Target: Metal-binding protein, from Actinomycetota; sequence: MFIDLNDLALRGGERHQRVYSLDVAPVVLGGAGYQVLVPDGVKVAVNRVAGGFLLDVSLDARVYGPCARCLQEAVLEVHAEQQEFAATAKGGWEGTELSEFIEELVADISAITREALVLALPAQIVCAPECKGLCPRCGHDLNVGCCACGPEGIDERWGVLKDLRLGDDVAP
Starting binder sequence: GEELQRRYAEFLDRKLERYIKEMPPKEAERLRRRYDGYRGVLMSLNPDDEAALEQRFLFILNMLNAYYRRYGRQ

Here is the predicted structure of the unmutated complex.
């Protein structure tokens, strides 16, 4: 999805704003794939400003896939915003690319949207902050009950504890 | 004016240096490259256009904060 900024015919101070329907490719976090829904589309605002164009990209996304701890379905709602700038005239700066997503005043909105989303996402997506995860020995979901690893699990692992000592950490 | 423009650049320079020290080297290098370009744009603006200076200052600051929020303290 591309926008040619010159084709907008913006004068100084003018603004173009539109909502685009984009399919956002699945994202990979920690080796797991997550589907992305953007039900309200991607809002793109282009402002003609001193020296070029200022682009504002924003979206509300629903990201879903396996919980990083227990592999049950996790859903995260995230708001993402990103600005990009494209210069129309040479200034005192040299050949350094200002935005890798805008070349010759053609903006790759799909790439900007993906970058905005990546910057807004956490490193891991979990189903709940208190998710207990899976038993490392048998794979039981510790959120629904104790694992069946019994005495063997106790002897082999320090983890007979249903709750790891995460609750005595610095964070609430 | 020229003093405001310089103060904005100095504030942003300090912010960048603090942030990149706490980021993975690959992402820190990428952020520095983007910063160098946008800093050049800030310094090329007419210093008397203080609205444009502020707009570009906030643009750069928001970019730095977004990268640090995502990649900082790794």
């Amino acid at each position: 999805m591309f926008i040619d900024l010159n084709d907008l015919a913006l004068r100084g101070g003018e603004r173009h704003q539109r909502v685009y329907s984009l399919d956002v490719a699945p994202v990979v976090l920690g080796g797991a794939g997550y589907q992305v829904l953007v039900p309200d589309g991607v809002k793109v605002a282009v402002n003609r400003v001193a020296g070029g164009f200022l682009l504002d990209v924003s979206l509300d996304a629903r990201v879903y896939g396996p919980c990083a701890r227990c592999l049950q379905e996790a859903v995260l709602e995230v708001h993402a915003e990103q600005q990009e700038f494209a210069a129309t005239a040479k200034g005192g700066w040299e050949g350094t690319e200002l935005s890798e997503f805008i070349e010759e005043l053609v903006a790759d909105i799909s790439a900007i949207t993906r970058e905005a989303l990546v910057l807004a996402l956490p490193a891991q997506i979990v189903c709940a902050p208190e998710c207990k995860g899976l038993c490392p020995r048998c794979g039981h979901d510790l959120n629904v009950g104790c694992c069946a690893c019994g005495p063997e699990g106790i002897d082999e692992r320090w983890g007979v504890l249903k709750d790891l000592r995460l609750g005595d950490d610095v964070a609430p | 004016g020229e003093e405001l423009q310089r103060r904005y650049a100095e504030f942003l320079d300090r912010k960048l240096e603090r942030y990149i020290k706490e980021m993975p080297p690959k992402e820190a290098e990428r952020l520095r490259r983007r910063y160098d370009g946008y800093r050049g744009v800030l310094m090329s603006l007419n210093p008397d256009d203080e609205a444009a200076l502020e707009q570009r200052f906030l643009f750069i600051l928001n970019m730095l904060n977004a990268y640090y929020r995502r990649y900082g303290r790794q």
The structures and effects described here are what a computer model predicts, not what anyone has measured, and real binding may turn out differently.

Problem: The starting design is the first reference. In this step, two changes are made together, G37Y and F59I. G37 sits in the binder's second helix, where it only grazes W93 and L98 of the target. F59 sits in the third helix and packs against the target's L54, Q83, E84 and F85. What happens when the small residue becomes a large aromatic one and the aromatic one becomes a branched aliphatic one?

Solution: The predicted effect is strongly negative, and the reference stays as it is. The model no longer settles on a reliable placement for the binder, so no new contacts can be read for Y37 or I59. Isoleucine is smaller than phenylalanine and has no ring, which may leave the F59 site poorly filled. Y37 could also be at fault, and this pair cannot separate the two.

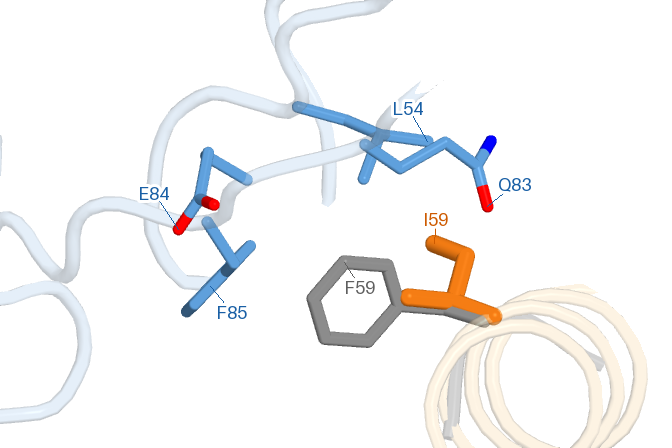
F59I on the binder, with the new side chain (orange) laid onto the earlier design's pose beside the old one (gray), and target residues L54, Q83, E84 and F85 in blue. These views use one predicted model apiece and draw its polar contacts as dashes; only those that persist from model to model count as bonds in the text.

Problem: The next step makes only one of those changes, F59I, on the same reference. G37 stays glycine, and F59 again starts out packed against L54, Q83, E84 and F85 of the target. Does the single change behave differently from the pair?

Solution: It does not: F59I alone is predicted to be strongly deleterious. Once more the binder has no dependable modelled position, so the contacts of I59 remain unknown. The change at 59 is therefore enough by itself to cause a large loss, probably because isoleucine cannot replace the broad aromatic face of phenylalanine. What G37Y does alone is still unknown. The reference keeps F59.

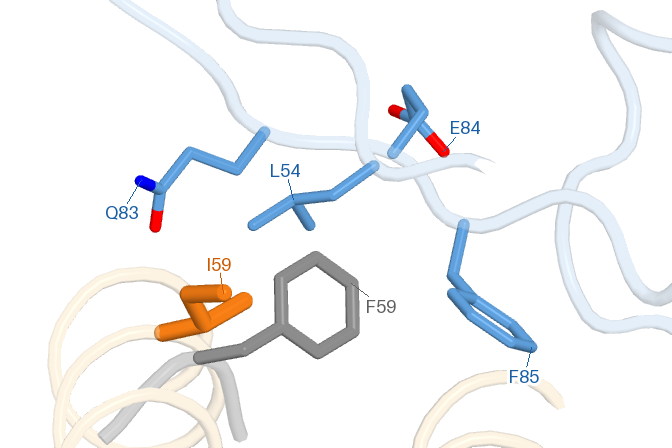
F59I on the binder, shown with target residues L54, Q83, E84 and F85.

Problem: Further along the third helix, A66 makes only slight contact with the target's L119. This step applies A66K, replacing a very short side chain with a long, positively charged one. What might the extra length and charge do here?

Solution: The predicted effect is strongly positive, and A66K is carried into the new reference. The side chain of K66 hydrogen-bonds to the backbone of the target's E81 and to Q82, while also packing on L119. Elsewhere, the binder's R34 adds a salt bridge with E100, Y38 loses its hydrogen bond to E84, and R70 loses one to the backbone of L121. The likely reason for the gain is reach: lysine is long enough to cover a nonpolar residue and still offer a polar end to partners that alanine cannot engage.

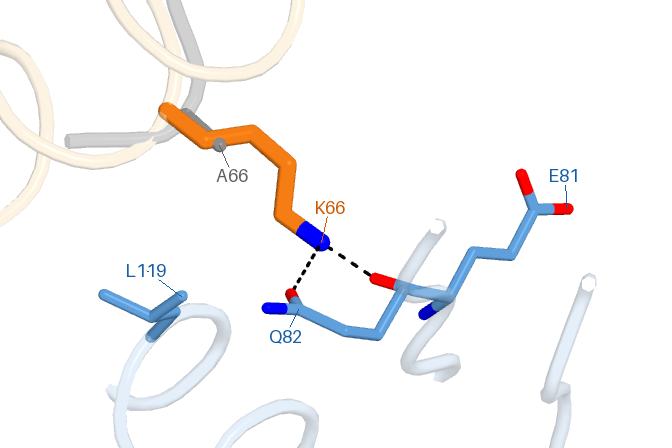
A66K on the binder, shown with target residues E81, Q82 and L119.

Problem: Two changes in the second helix come together in this step, R34I and V41N. R34 forms salt bridges with the target's E84 and E100. V41 packs against F85, W93 and L98. One change removes a positive charge, and the other puts a polar group in place of a nonpolar one. How does the pair fare?

Solution: The pair is predicted to be strongly deleterious, and neither change is kept. The model gives no trustworthy arrangement for this variant, so its contacts cannot be described. Each change plausibly mismatches its surroundings, since isoleucine cannot pair with acidic residues and asparagine is a poor match for a nonpolar cluster. How the loss divides between them is not known.

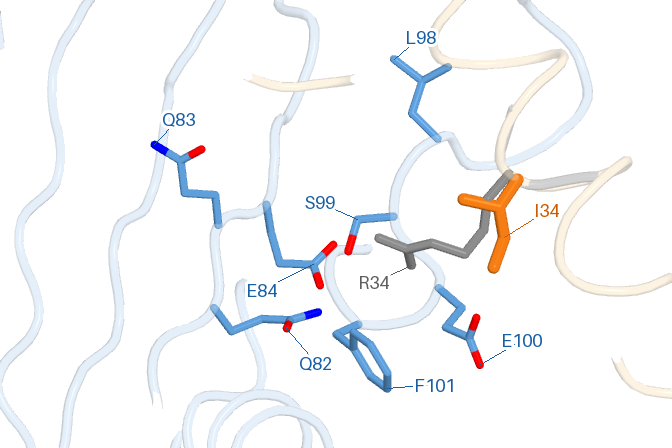
R34I on the binder, laid onto the earlier design's pose and shown with target residues Q82, Q83, E84, L98, S99, E100 and F101.

Problem: E27, also in the second helix, has no lasting contact with the target. The change is E27Q, which removes a negative charge while keeping nearly the same size. Does it matter?

Solution: The change is predicted to be neutral, so the reference is left alone. Q27 has no lasting contact with the target either. R70 does regain its hydrogen bond to the backbone of L121, but with no visible benefit overall. A residue that touches nothing before or after the change probably has little influence on the interface.

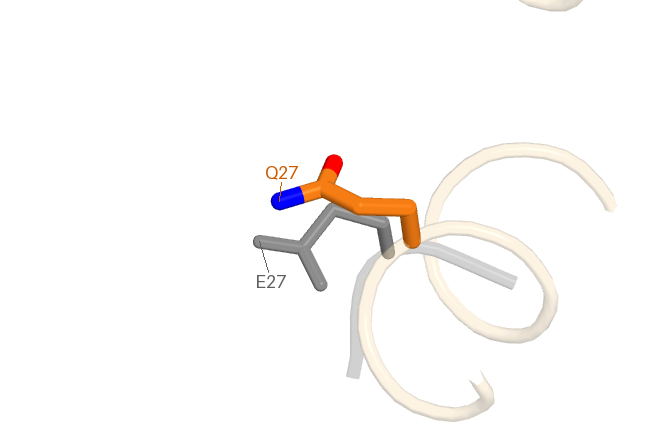
E27Q on the binder, with no target residue close enough to be drawn.

Problem: This step pairs R56M with R69K, both in the third helix. The side chain of R56 hydrogen-bonds to the backbone of the target's A50 and packs on F85. R69 has no stable contact. What is the result of trading a charged side chain for a nonpolar one at 56, alongside a swap of one positive residue for another at 69?

Solution: The predicted effect is positive, and both changes join the reference. M56 gives up the hydrogen bond to A50 but still packs on F85, and K69 makes no stable contact. R70 regains its hydrogen bond to the backbone of L121, while R34 loses its salt bridge with E100. A flexible, nonpolar methionine suits an aromatic neighbor such as F85, which may help. Still, the two changes were not separated, and the contacts alone do not fully account for the gain.

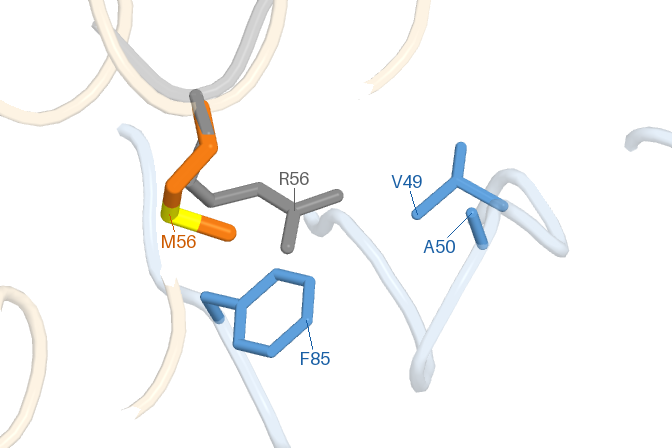
R56M on the binder, shown with target residues V49, A50 and F85.

Problem: Here L45I and Y67W are made together. L45 lies in the loop after the second helix and packs on the target's A50. Y67, in the third helix, hydrogen-bonds to Q82 and E115 and packs on E115 and L119. Can isoleucine and tryptophan take over these roles?

Solution: The pair is predicted to be deleterious, and the reference does not change. I45 has no stable contact, and W67 keeps only its packing on L119. Two gains, a salt bridge from R34 to E100 and packing of the binder's Y71 on L119, do not make up for this. Tryptophan is aromatic but lacks tyrosine's hydroxyl, which may explain the lost polar contacts at 67. The share due to L45I remains open.

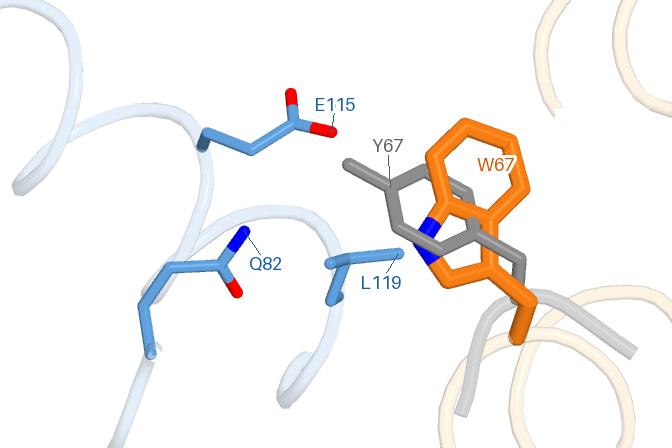
Y67W on the binder, shown with target residues Q82, E115 and L119.

Problem: R7 belongs to the first helix and has no stable contact with the target. The change is R7A, which removes both the charge and most of the side chain. What should follow?

Solution: The predicted effect is neutral, and R7 stays in the reference. A7 makes no stable contact either, although R34 regains its salt bridge with E100 in this model. The simplest reading is that position 7 lies outside the working interface, so trimming it costs little.

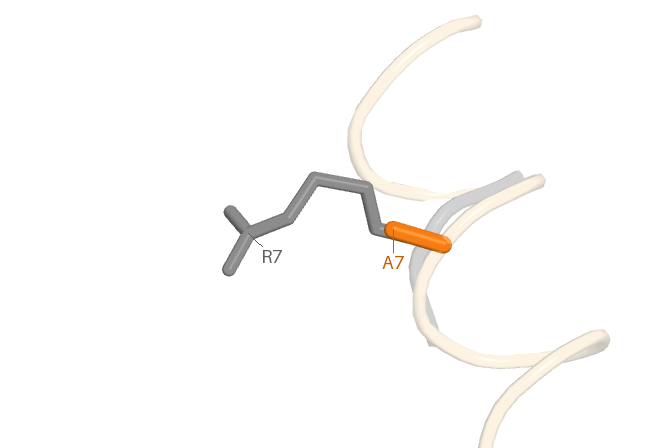
R7A on the binder, with no target residue close enough to be drawn.

Problem: The reference now has K66, which hydrogen-bonds to the backbone of E81 and to Q82 and packs on L119. This step tests K66Y, exchanging a long, charged chain for a bulky aromatic one that can still form hydrogen bonds. Is it a fair substitute?

Solution: K66Y is predicted to be strongly deleterious, and K66 is retained. Y66 merely brushes E81 and L119, and both hydrogen bonds are gone. Tyrosine is stiffer than lysine and carries no charge, so it probably cannot meet the same partners from this position.

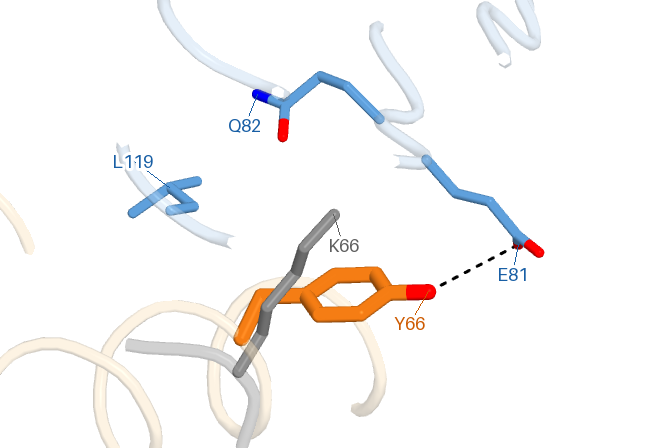
K66Y on the binder, shown with target residues E81, Q82 and L119.

Problem: Two side chains of the third helix are cut back in this step, by Q55G and K66A. Q55 packs on the target's V49. K66 has the same contacts with E81, Q82 and L119 as before. What does the shortening do?

Solution: The predicted effect is negative, and the reference keeps both residues. G55 has no stable contact, and A66 returns to a faint touch on L119. Loss of reach is the likely cause. The earlier gain from A66K suggests that position 66 contributes, but the part played by Q55G cannot be told from this pair.

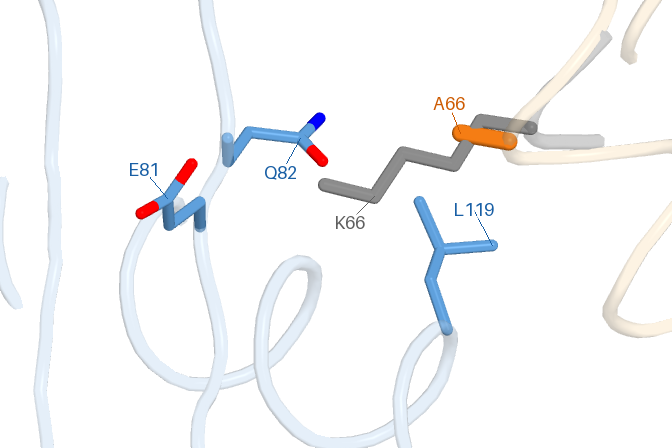
K66A on the binder, shown with target residues E81, Q82 and L119.

Problem: Neighboring positions change together here, as K66H and Y67I. K66 hydrogen-bonds to the E81 backbone and to Q82 and packs on L119. Y67 hydrogen-bonds to Q82 and E115 and packs on E115 and L119. How much of this survives?

Solution: The pair is predicted to be deleterious and is not adopted. H66 keeps the hydrogen bond to the E81 backbone and the packing on L119 but loses Q82, while I67 only skims L119. Y38 gains a hydrogen bond to the backbone of F85, and Y71 packs on L119, without rescuing the design. Isoleucine has no polar group to offer E115 or Q82, a probable weakness, though the two changes cannot be judged separately.

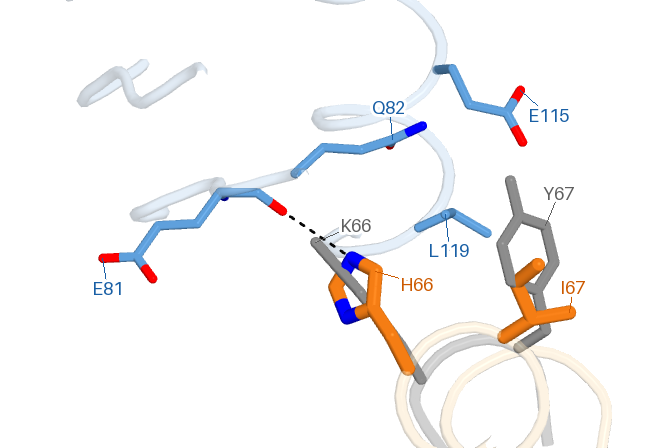
K66H and Y67I on the binder, shown with target residues E81, Q82, E115 and L119.

Problem: This step combines F59Q and K66R. F59 packs on L54, Q83, E84 and F85, and K66 holds E81, Q82 and L119 as described. One change turns an aromatic residue polar, and the other keeps the positive charge in a larger group. What is the outcome?

Solution: It is predicted to be strongly deleterious, and the reference stands. The model cannot place this variant reliably, so neither new residue's contacts can be read. Glutamine lacks the nonpolar aromatic surface of phenylalanine, and F59I alone was already very costly, so position 59 is a reasonable suspect. Whether arginine would do at 66 is left undecided.

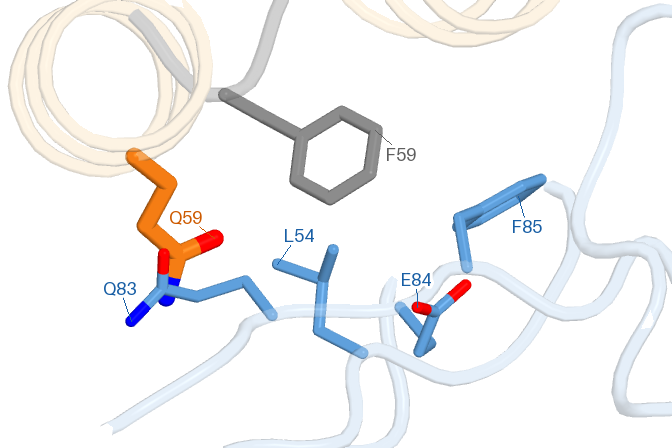
F59Q on the binder, shown with target residues L54, Q83, E84 and F85.

Problem: N62, in the third helix, just reaches the target's Q83. N62Q lengthens the side chain slightly and keeps its chemistry. Does the added length help?

Solution: The change is predicted to be neutral, and N62 remains. Q62 touches Q83 as lightly as N62 did. Y38 gains a hydrogen bond to the backbone of F85, and R70 loses its own to the backbone of L121. With a similar group making a similarly weak contact, little difference is expected.

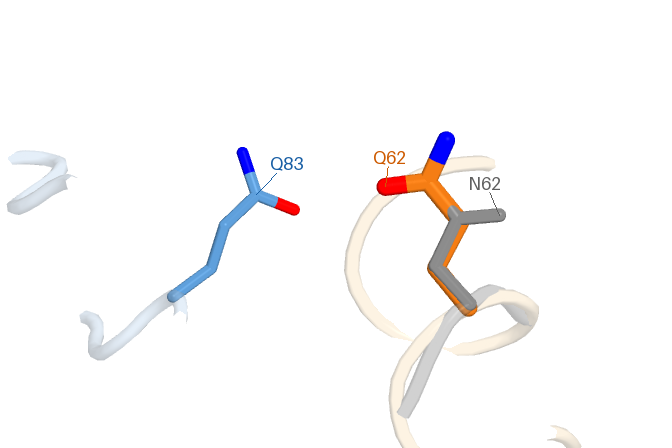
N62Q on the binder, shown with target residue Q83.

Problem: Two aromatic residues are replaced at once, through Y38Q and F59M. Y38, in the second helix, packs on F85 and L98, and F59 packs on L54, Q83, E84 and F85. Can flexible, non-aromatic side chains serve instead?

Solution: The predicted effect is strongly negative, and both aromatic residues stay. Q38 has no stable contact. M59 still packs on Q83 and F85 but no longer on L54 or E84, and Q55 loses its packing on V49. The lost aromatic surface is the likely cause, though its division between the two positions is unclear.

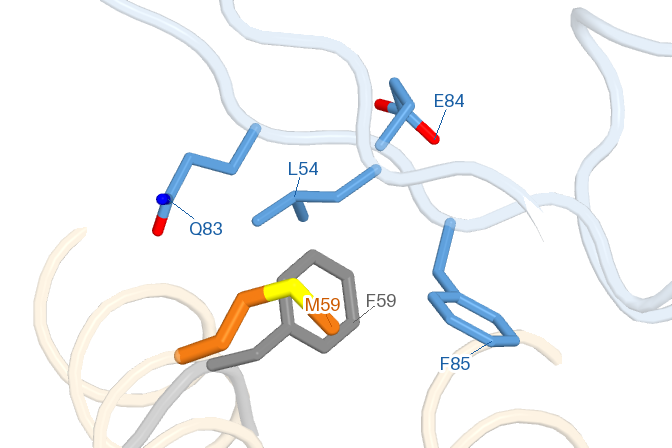
F59M on the binder, shown with target residues L54, Q83, E84 and F85.

Problem: In the second helix, R34K and Y35H are made together. R34 forms a salt bridge with the target's E84, and Y35 has no stable contact. One change keeps the positive charge, while the other swaps one ring for a smaller one. What does the pair do?

Solution: The pair is predicted to be beneficial, and both changes enter the reference. K34 forms its salt bridge with E100 instead of E84, and H35 makes no stable contact. Y38 gains a hydrogen bond to the backbone of F85, while R70 loses one to the backbone of L121. Keeping a positive charge near acidic residues fits the result, but these contacts do not clearly explain the improvement or show which change brings it.

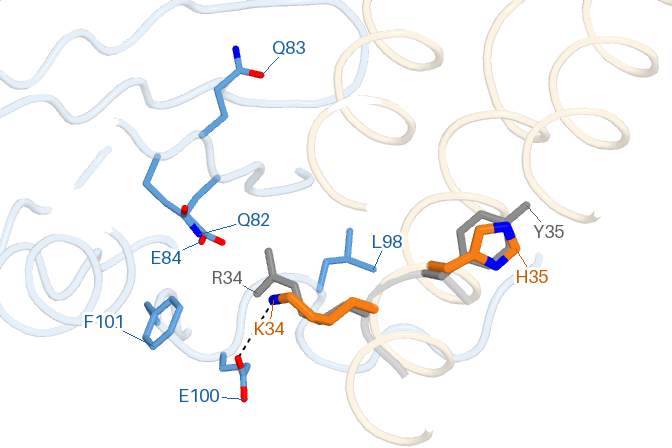
R34K and Y35H on the binder, shown with target residues Q82, Q83, E84, L98, E100 and F101.

Problem: In the current reference, the side chain of Y38 hydrogen-bonds to the backbones of F85 and L98 and packs on both residues. The change is Y38K. Can a long, charged chain replace the ring?

Solution: The predicted effect is negative, so Y38 is kept. K38 hydrogen-bonds to the backbones of E97 and L98 and packs on L98, but its contacts with F85 disappear, and V41 stops packing on L98. Lysine can still form hydrogen bonds, so the missing aromatic ring is the more probable reason for the loss.

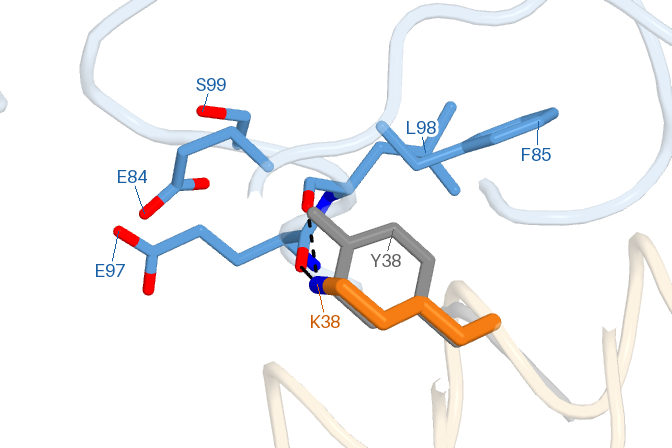
Y38K on the binder, shown with target residues E84, F85, E97, L98 and S99.

Problem: The same position is changed again, this time by Y38D. The starting contacts are those just described, with F85 and L98. Aspartate is short and negatively charged. How does it compare with tyrosine?

Solution: Y38D is predicted to be strongly deleterious, a larger loss than with lysine, and the reference is unchanged. D38 hardly meets L98 and makes no other contact. Y67 also loses its packing on E115, although R70 regains the hydrogen bond to the L121 backbone. Aspartate is probably too short and too polar to cover the nonpolar surface that tyrosine covers.

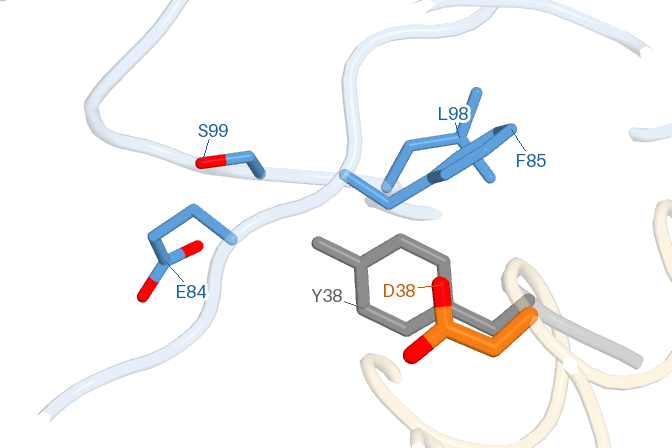
Y38D on the binder, shown with target residues E84, F85, L98 and S99.

Problem: This step joins M56R and Y67R in the third helix. M56 packs on F85. Y67 hydrogen-bonds to E115 and packs on E115 and L119. Both become arginine, which at 67 would face an acidic residue. Is the added charge useful?

Solution: The predicted effect is strongly negative, and neither change is accepted. R56 hydrogen-bonds to the backbone of A50 and packs on F85, and R67 forms a salt bridge with E115 but loses the packing on L119. The backbone of R33 gains a hydrogen bond with the backbone of E97, while Y38 loses its bond to the F85 backbone and Q55 its packing on V49. A salt bridge may not repay the lost aromatic packing at 67, but the pair leaves each change's share unknown.

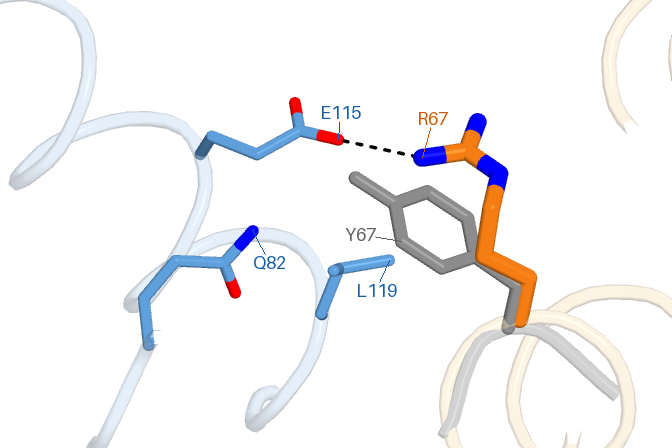
Y67R on the binder, shown with target residues Q82, E115 and L119.

The best design is therefore the reference carrying A66K, R56M, R69K, R34K and Y35H, and its predicted improvement over the start is large.
Final binder sequence: GEELQRRYAEFLDRKLERYIKEMPPKEAERLRRKHDGYRGVLMSLNPDDEAALEQMFLFILNMLNKYYKRYGRQ

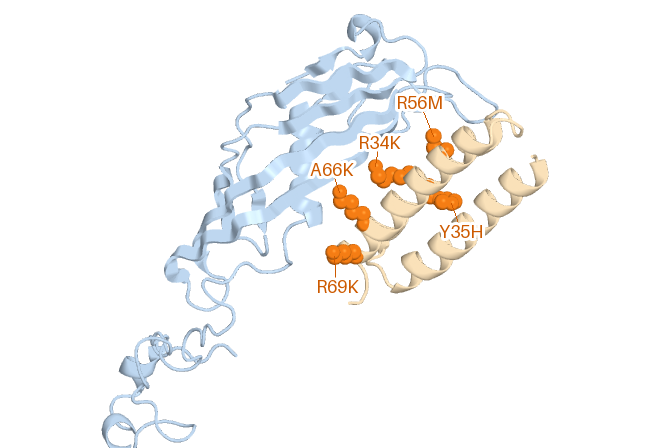
The whole final complex, with the target in pale blue, the binder in pale orange, and the side chains that differ from the start as orange spheres.

What does this target want from a binder? The predictions favor aromatic side chains on its nonpolar patch around L54, F85 and L98. F59 is the clearest case: isoleucine alone is very costly, and glutamine and methionine fail in pairs. Y38 also works best as tyrosine, with lysine worse and aspartate much worse. Y67 appears to need both its ring and its hydroxyl near E115 and L119, since tryptophan, isoleucine and arginine all come with losses, though always beside another change.

At 66, the predictions favor a long, positively charged lysine that reaches E81 and Q82 while covering L119. Alanine and tyrosine are poorer there, histidine looks poorer within a pair, and arginine is unresolved. Position 34 seems to want a positive charge facing E84 and E100, and position 56 seems to suit methionine against F85, but both of these rest on paired changes. V41, L45 and Q55 have fitting contacts in the model, yet none was tested alone.

The things to avoid are small, polar or acidic replacements at the aromatic positions, and the loss of reach at 66. Positions 7, 27 and 62 tolerate the changes tried, so they offer freedom but little predicted gain.